# Swap by Swap Across a Greasy, Charge-Rimmed Face

## The surface and the starting binder

The binder lies across a greasy face of its target, a patch of helix and loop surface bordered by charged residues. The target is a 5'-nucleotidase C-terminal domain-containing protein from a Bacteroidota bacterium, and the binder is a minibinder of 88 residues. Every structure here is a computed model, and whether a swap strengthens, weakens or preserves binding is likewise a computed judgment, not a measurement. Whether any of these designs really binds is unknown.

Target sequence: MKLSCKIFLIILFLYSCKTRITPVAQPTSNIQLSLKDKSDKQIEDLITPYKLGMAAAMNEVIGHSPSFVEKKKPSSALGNFMADAVMESALKAYPLSTICILNYGGIRSTLDSGDITMGDIFQIMPFENEIVILKLNTTYIDSLQNFITTKGGEPMSDNINSLKQVLMNDQDYFYLVTSDYMANGGDNYLFLTHATERINTGIKIRDALIAYVKIHQHITFDTKIRKL

Starting binder sequence: MREDEDENEEPDEPQLKVDKQFDKLEEEFKEEFGDDKNHPDFQKFFRKLFRKFGLDDYDFDFDDDDPPTFKELFFLFFILLIKKQKRR

On the target, Leu35, Ile43, Leu46, Ile47, Tyr50, Met54, Ala57 and Phe122 form most of the greasy patch. Around it sit acidic residues (Asp40, Glu44, Asp120, Glu128) and basic ones (Lys38, Lys51, Arg108, Lys204). The binder meets this face mainly with its helices 2, 3 and 4, plus the loop between helices 3 and 4. Each design below is compared with the parent, meaning the best design so far.

## E32S, E72Y, I79K

The first design puts serine at position 32 in binder helix 2, and tyrosine at 72 and lysine at 79 in helix 4. Does predicted affinity rise or fall?

Result: Predicted affinity falls, and the parent stays. Glu72 touches Phe127 and Glu128 and hydrogen-bonds to the backbone of Glu128; Tyr72 rests on Pro126 instead. Ile79 sits against Met54, Phe122 and Gln123, while Lys79 reaches Gly119 and Gln123 and forms a salt bridge with Asp120. Ser32 adds only a slight contact with Lys38. Losing the Glu72 hydrogen bond may outweigh the new salt bridge.

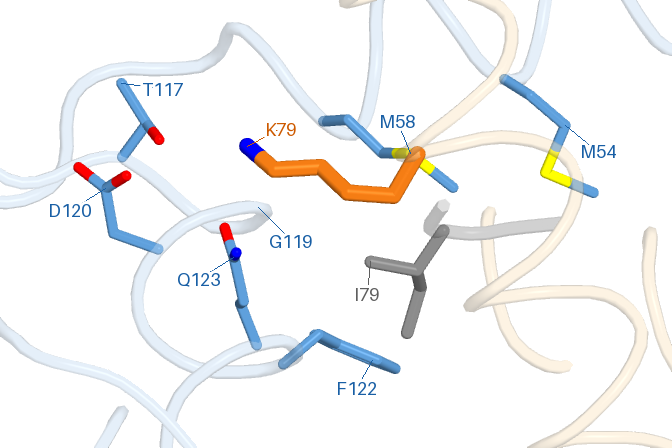
Close-up of I79K, with the old side chain in gray, the new one in orange and target residues including Met54, Asp120 and Phe122 in blue. The close-ups each come from a single predicted structure, whose polar contacts are dashed; the text follows the consensus of the predictions, so the two can differ.

## E32R, L49I, F78R

Now arginine goes in at 32 (helix 2) and 78 (helix 4), and isoleucine at 49 (helix 3). How should this rank against the parent?

Result: It ranks lower, so none of the swaps is kept. In the parent, Phe78 nestles among the target's Ile47, Tyr50, Lys51 and Met54; Leu49 makes minor contact with Ile43 and Ile47, and Glu32 has no steady partner. The new model is too uncertain for its contacts to be read. A likely problem is Arg78, which would bring a positive charge into greasy surroundings beside Lys51.

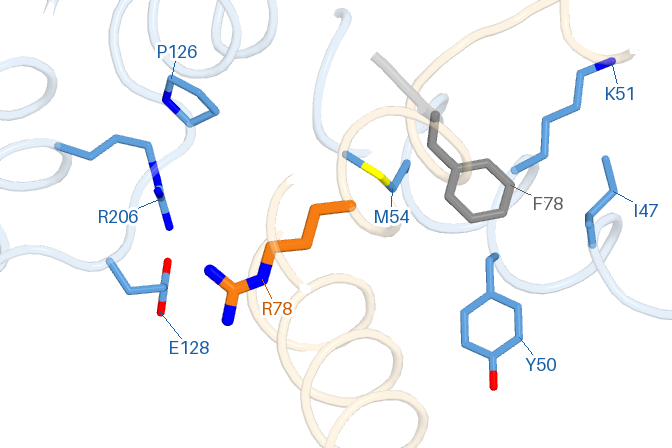
Close-up of F78R, the variant laid onto the earlier design's pose, with target residues including Ile47, Tyr50, Lys51 and Met54.

## E3V, Q15H, V18M

This design changes the N-terminal loop at 3 and helix 2 at 15 and 18. Is it expected to help or hurt?

Result: It is expected to help, and all three swaps carry forward into a new parent. Val18 touches only Met54, whereas Met18 reaches Gly53, Met54, Ala57 and Phe122. Gln15 contacts Met118 and hydrogen-bonds to Asp207; His15 gives up that bond and gains Phe122. Position 3 has no steady target contact before or after. The longer, greasy Met18 plausibly contributes, though the swaps are not separated.

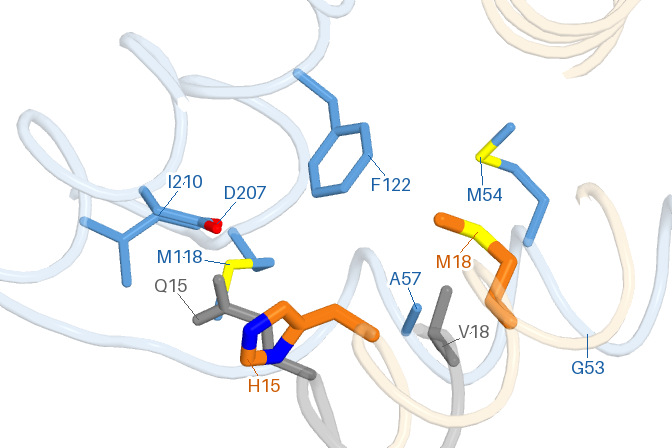
Close-up of V18M and Q15H, with target residues including Met54, Ala57, Met118 and Phe122.

## E31N, K71F, K83F

Here two helix 4 lysines, 71 and 83, become phenylalanine, and Glu31 in helix 2 becomes asparagine. Does more aromatic surface pay?

Result: The design is computed to be strongly unfavorable, and the parent stays. Lys71 forms a salt bridge with the target's Glu128, despite having Lys204 nearby; Phe71 has no steady contact. Phe83 does gain Met58, Gly119 and Phe122, where Lys83 only grazes Gln123. Position 31 touches nothing steadily in either model. The binder also settles into a different pose. Loss of the charge pair at 71 is one plausible cause.

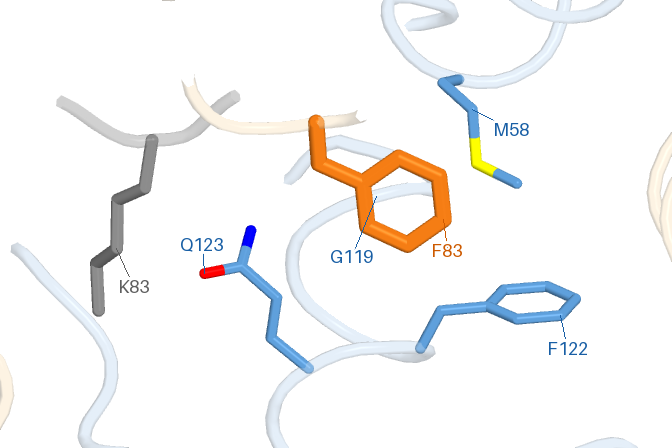
Close-up of K83F, the old binder laid onto the new pose, with target residues Met58, Gly119, Phe122 and Gln123.

## Q21N, F29Y, F77M

Two swaps fall in helix 2, at 21 and 29, and one in helix 4, at 77. What happens to predicted affinity?

Result: Predicted affinity falls sharply, and the parent is unchanged. Its Gln21 lies on Tyr50, Phe29 on Leu35 and Phe77 on Ile47. The new model cannot be trusted for contacts, so the cause stays open. One possibility is that the hydroxyl of Tyr29 is poorly placed on a greasy patch.

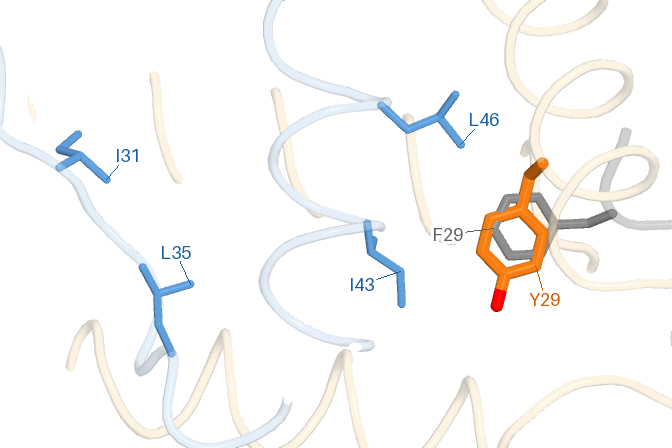
Close-up of F29Y, with target residues Ile31, Leu35, Ile43 and Leu46.

## F33L, D66E, K71R, K83G

This design trims Phe33 in helix 2, lengthens Asp66 in the loop before helix 4, and alters both helix 4 lysines. Better or worse than the parent?

Result: Worse by prediction, so the swaps are dropped. Phe33 covers Leu35, but Leu33 makes only a marginal contact with Ile31. Glu66 trades Tyr181 for a salt bridge with Arg108, with Asp187's like charge close by. Arg71 keeps the salt bridge with Glu128, and Gly83 contacts nothing steadily. The smaller side chain at 33 may leave the greasy patch less well covered.

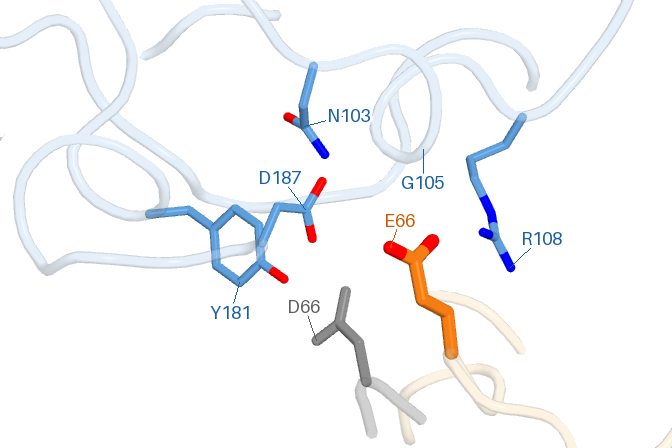
Close-up of D66E, the old binder laid onto the new pose, with target residues including Arg108, Tyr181 and Asp187.

## D4K, D19M

Two acidic residues go, one in the N-terminal loop and one in helix 2. Is that favorable?

Result: It is computed to be unfavorable, and the parent holds. Asp19 pairs with the target's Lys204, though it also lies near the like-charged Glu128. Met19 touches Phe122 and Lys204 but, being uncharged, cannot keep the salt bridge, which may explain the drop. Position 4 has no steady contact in either model.

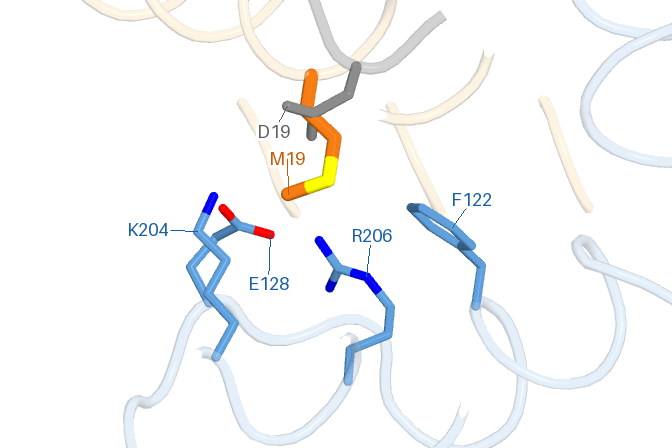
Close-up of D19M, with target residues Phe122, Glu128, Lys204 and Arg206.

## E13N, F75Y

Glu13 in helix 2 becomes asparagine, and Phe75 in helix 4 gains a hydroxyl. Would this enhance affinity?

Result: It is expected to reduce affinity, and neither swap is kept. Phe75 touches Met54 and Phe122; Tyr75 keeps only Phe122 and finds no hydrogen bond for its new hydroxyl. Glu13's minor contact with Lys214 vanishes. An unpaired polar group with less greasy contact is a plausible cost.

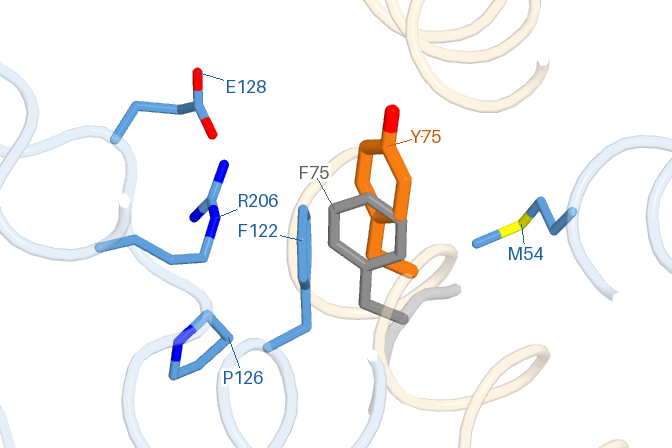
Close-up of F75Y, with target residues including Met54, Phe122 and Glu128.

## P14V, E28L, F53Y

Two helix 2 swaps, at 14 and 28, join one in helix 3, at 53. Where does the design land?

Result: It ranks higher and becomes the parent, carrying all three swaps. Val14 touches Ala56 and Ala57, where Pro14 met only Ala57. Leu28 gains Leu35 and Leu46, where Glu28 had no steady contact. Tyr53 keeps Phe53's contact with Ile47. Replacing an idle charge with a greasy side chain at 28 suits these leucines, although the gain cannot be assigned to one swap.

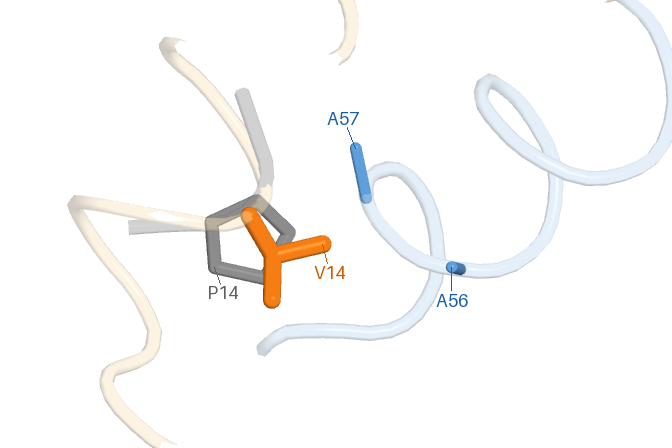
Close-up of P14V, with target residues Ala56 and Ala57.

## V14W, H15F, K48R

Larger aromatic side chains enter helix 2 at 14 and 15, and arginine replaces Lys48 in helix 3. Does the extra bulk help?

Result: Predicted affinity drops by a large margin, and the parent stays. Val14 sits on Ala56 and Ala57; Trp14 manages only light contact with Gly53 and Ala57. Phe15 exchanges Met118 for Phe122. Arg48 keeps the salt bridge with Asp40 and even adds Ile43 and a hydrogen bond to the backbone of Lys38. Tryptophan may simply be too large for the spot that valine fills.

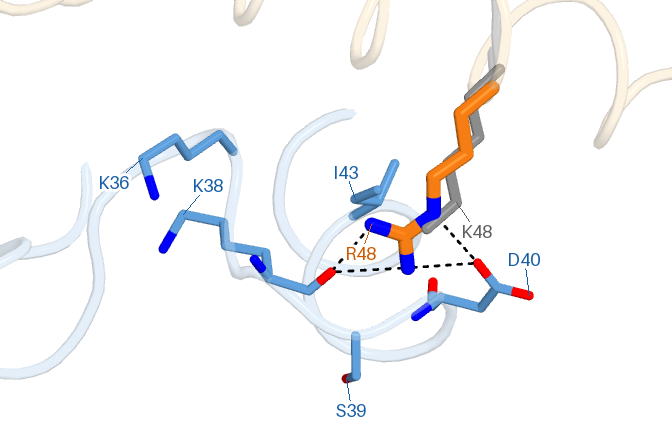
Close-up of K48R, the old binder laid onto the new pose, with target residues including Lys38, Asp40 and Ile43.

## D12P, Y53W, K71R

Proline replaces Asp12 in the loop before helix 2, tryptophan replaces Tyr53 in helix 3, and arginine returns at 71. How does it rank?

Result: Far lower, so nothing carries forward. Asp12 forms a salt bridge with Lys214, with Glu60 unfavorably near; Pro12 leaves only a faint contact with Lys214. Trp53 moves from Ile47 to Glu44, while Arg71 again preserves the pairing with Glu128. The lost charge pair at 12 is a reasonable suspect.

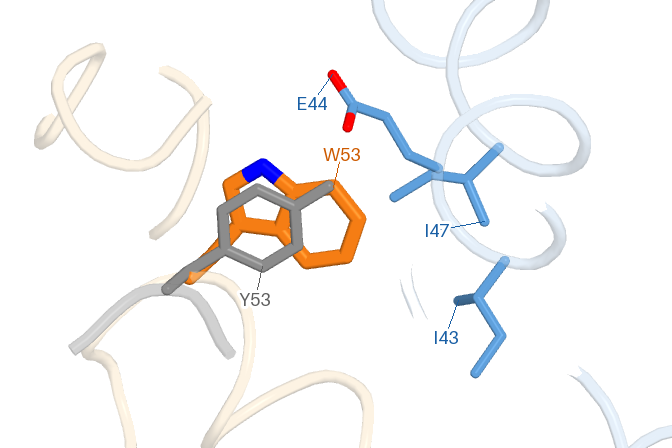
Close-up of Y53W, with target residues Ile43, Glu44 and Ile47.

## P11L, F22L, F77Y, I79A

Four swaps: one in the loop at 11, one in helix 2 at 22, and two in helix 4 at 77 and 79. Gain or loss?

Result: A gain in predicted affinity, and all four swaps join the parent. Tyr77 makes firmer contact with Ile47 than Phe77 did. Ala79 leaves Met54, Phe122 and Gln123 for Met58 and Gly119, and Leu22 keeps Met54 but loses Tyr50. Leu11 adds a faint touch on Glu60. As the pose shifts, Leu25 and Phe29 both gain Ile47. The smaller side chains at 22 and 79 may allow this closer fit.

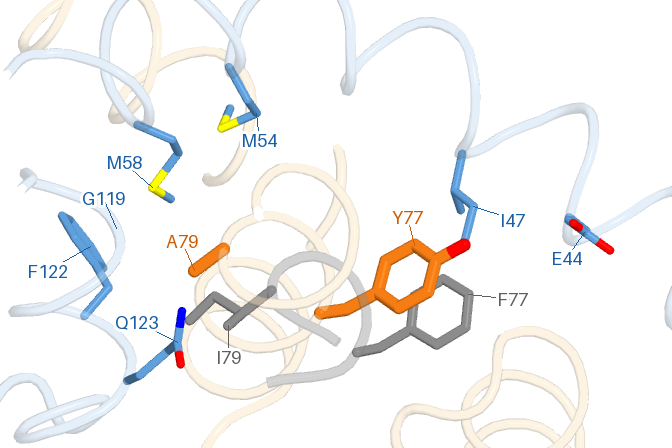
Close-up of I79A and F77Y, with target residues including Ile47, Met58, Gly119 and Phe122.

## E7I, F75N

Isoleucine replaces Glu7 in helix 1, and asparagine replaces Phe75 in helix 4. Can a polar residue work at 75?

Result: By prediction, yes: the design ranks higher, and both swaps are kept. Asn75 still touches Phe122 and adds hydrogen bonds to Glu128 and to the backbone of Pro126. Ile7 makes slight contact with Ser89 and Ala211, where Glu7 had none that lasted. The new hydrogen bonds plausibly repay the lost aromatic ring, though Ile7 may share the credit.

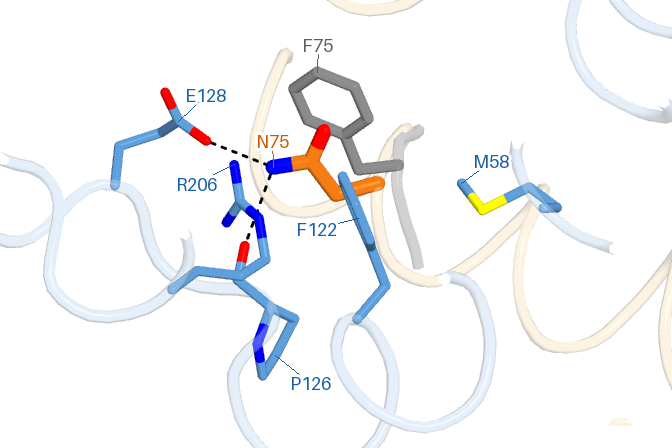
Close-up of F75N, with target residues including Phe122, Pro126 and Glu128.

## R2H, L25Y, Y58W, L80F

The swaps are spread over the N-terminal loop, helix 2, the loop before helix 4, and helix 4 itself. Does the parent keep its place?

Result: It does, because this design is predicted to be far weaker. Tyr25 retains Ile47 and Tyr50 and adds a hydrogen bond to the backbone of Ile47; Phe80 still touches Gln123. Position 2 has no steady contact. Trp58 holds Arg108 but loses Tyr58's contact with Gln123 and hydrogen bond to its backbone. That loss may matter, but the contacts do not fully explain so large a fall.

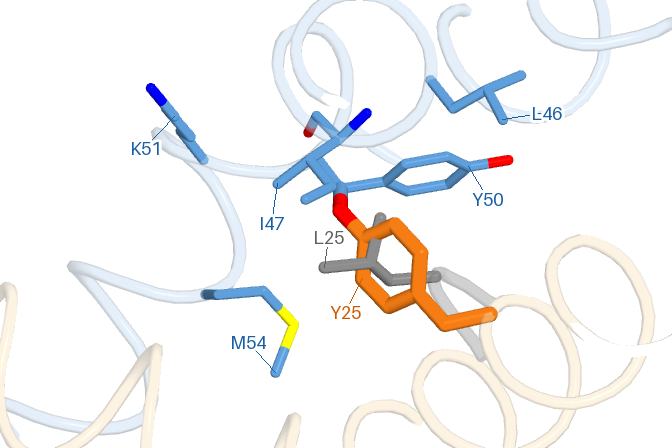
Close-up of L25Y, with target residues including Ile47, Tyr50 and Met54.

## M1Y, F45H, K71N, K83H

Position 1 gains a ring, Phe45 in helix 3 becomes histidine, and both helix 4 lysines change. What is the forecast?

Result: The design is computed to be highly unfavorable, and the parent remains. Phe45 spans Asp40, Ile43, Glu44 and Ile47; His45 keeps only Asp40, with a hydrogen bond. Asn71 loses the salt bridge with Glu128, His83 loses the one with Asp120, and Tyr1 loses Met1's contact with Ala93. Two missing charge pairs could account for much of this.

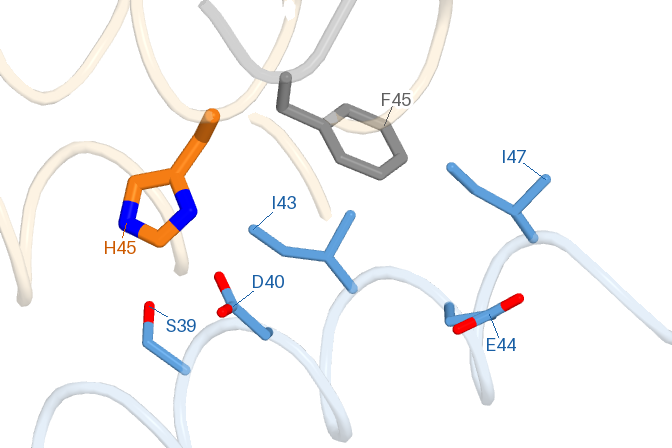
Close-up of F45H, with target residues including Asp40, Ile43, Glu44 and Ile47.

## H39Y, K52E, Y58E, D59E

One swap lies in the loop before helix 3, one in helix 3, and two in the loop before helix 4. Is the added acidity expected to help?

Result: It is expected to hurt, and the parent stays. Lys52 pairs with Glu44, a partner that Glu52 would repel. Glu58 loses Arg108 and Gln123. Glu59 keeps its backbone hydrogen bond to Arg108 but not Asp59's salt bridges with Lys71 and Arg108 of the target. Tyr39 loses His39's contact with Leu35. The reversed charge at 52 is a plausible contributor.

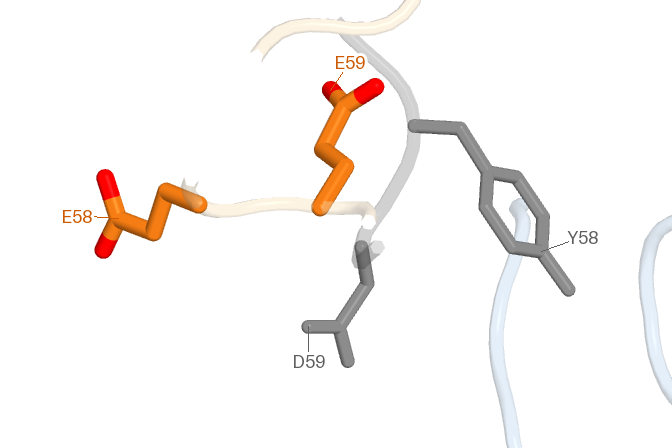
Close-up of Y58E and D59E, the old binder laid onto the new pose, with no target residue close enough to be drawn.

## V14M, F29H, F60Y, F62Y

Two swaps fall in helix 2, at 14 and 29, and two in the loop before helix 4. Where does predicted affinity go?

Result: Sharply down, leaving the parent in place. Phe29 lies against Ile43, Leu46 and Ile47, but His29 has no steady contact. Tyr62 loses Arg108 and Phe127, and Tyr60 keeps the same slight touch on Arg108. Met14 leaves Ala56 and Ala57 for Met118 and Ile210. The more polar His29 probably suits that greasy patch poorly.

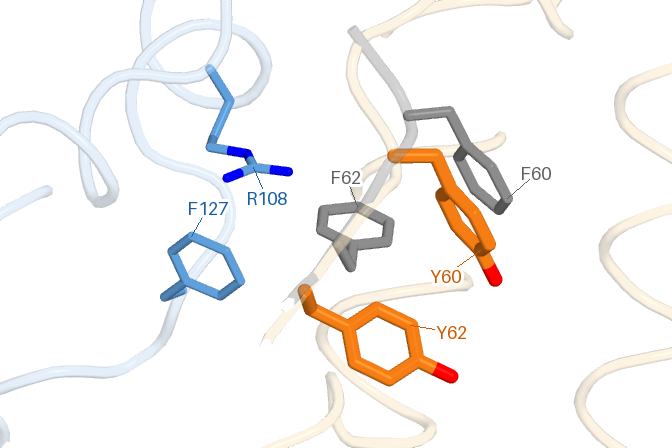
Close-up of F62Y and F60Y, with target residues Arg108 and Phe127.

## The best design

The overall best is the design that brought in E7I and F75N, built on the earlier accepted swaps. It is predicted to rank far above the start.

Final binder sequence: MRVDEDINEELDEVHLKMDKQLDKLEELFKEEFGDDKNHPDFQKFFRKLFRKYGLDDYDFDFDDDDPPTFKELFNLYFALLIKKQKRR

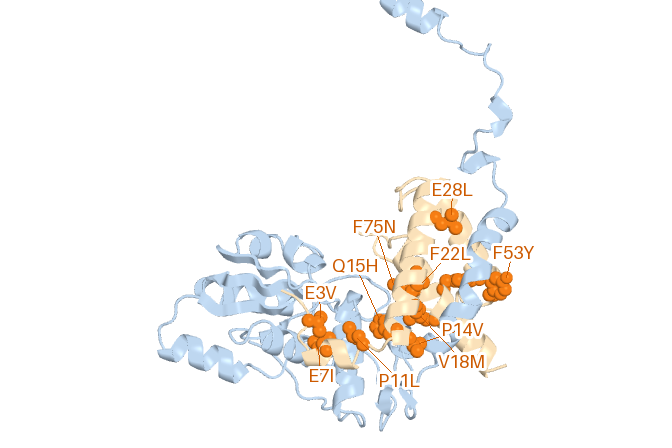
The whole final complex, with the target in pale blue, the binder in pale orange and the side chains that differ from the start as orange spheres.

## What this target wants from a binder

The predictions favor a greasy core on binder helices 2 and 4, supported by helix 3. Phe29, Phe33, Phe45 and Phe78 cover the target's Leu35, Ile43, Leu46, Ile47 and Met54, and every design that replaced one of them ranked lower. Leu28 and Met18 extend that cover. Because swaps were made in groups, these are patterns, not proofs.

Size matters near the target's small residues. At 14, valine appears in a favorable design, while tryptophan and methionine appear in unfavorable ones. At 79, alanine fares better than lysine in the same sense.

Around the rim, the predictions favor matched charges: Asp12 with Lys214, Asp19 with Lys204, Lys52 with Glu44, Lys71 with Glu128 and Lys83 with Asp120. Designs that removed these charges ranked lower. Arginine at 71 kept its salt bridge, but both designs carrying it also ranked lower, so its own effect is unresolved.

Polar groups seem to need a partner. Asn75 has hydrogen bonds and Tyr75 showed none, which fits their opposite outcomes. Tyr58, with its hydrogen bond to the backbone of Gln123, also looks worth keeping. What to avoid, on this evidence, is a charge set into the greasy patch, a bulky side chain over the alanines, or a rim charge removed without a replacement.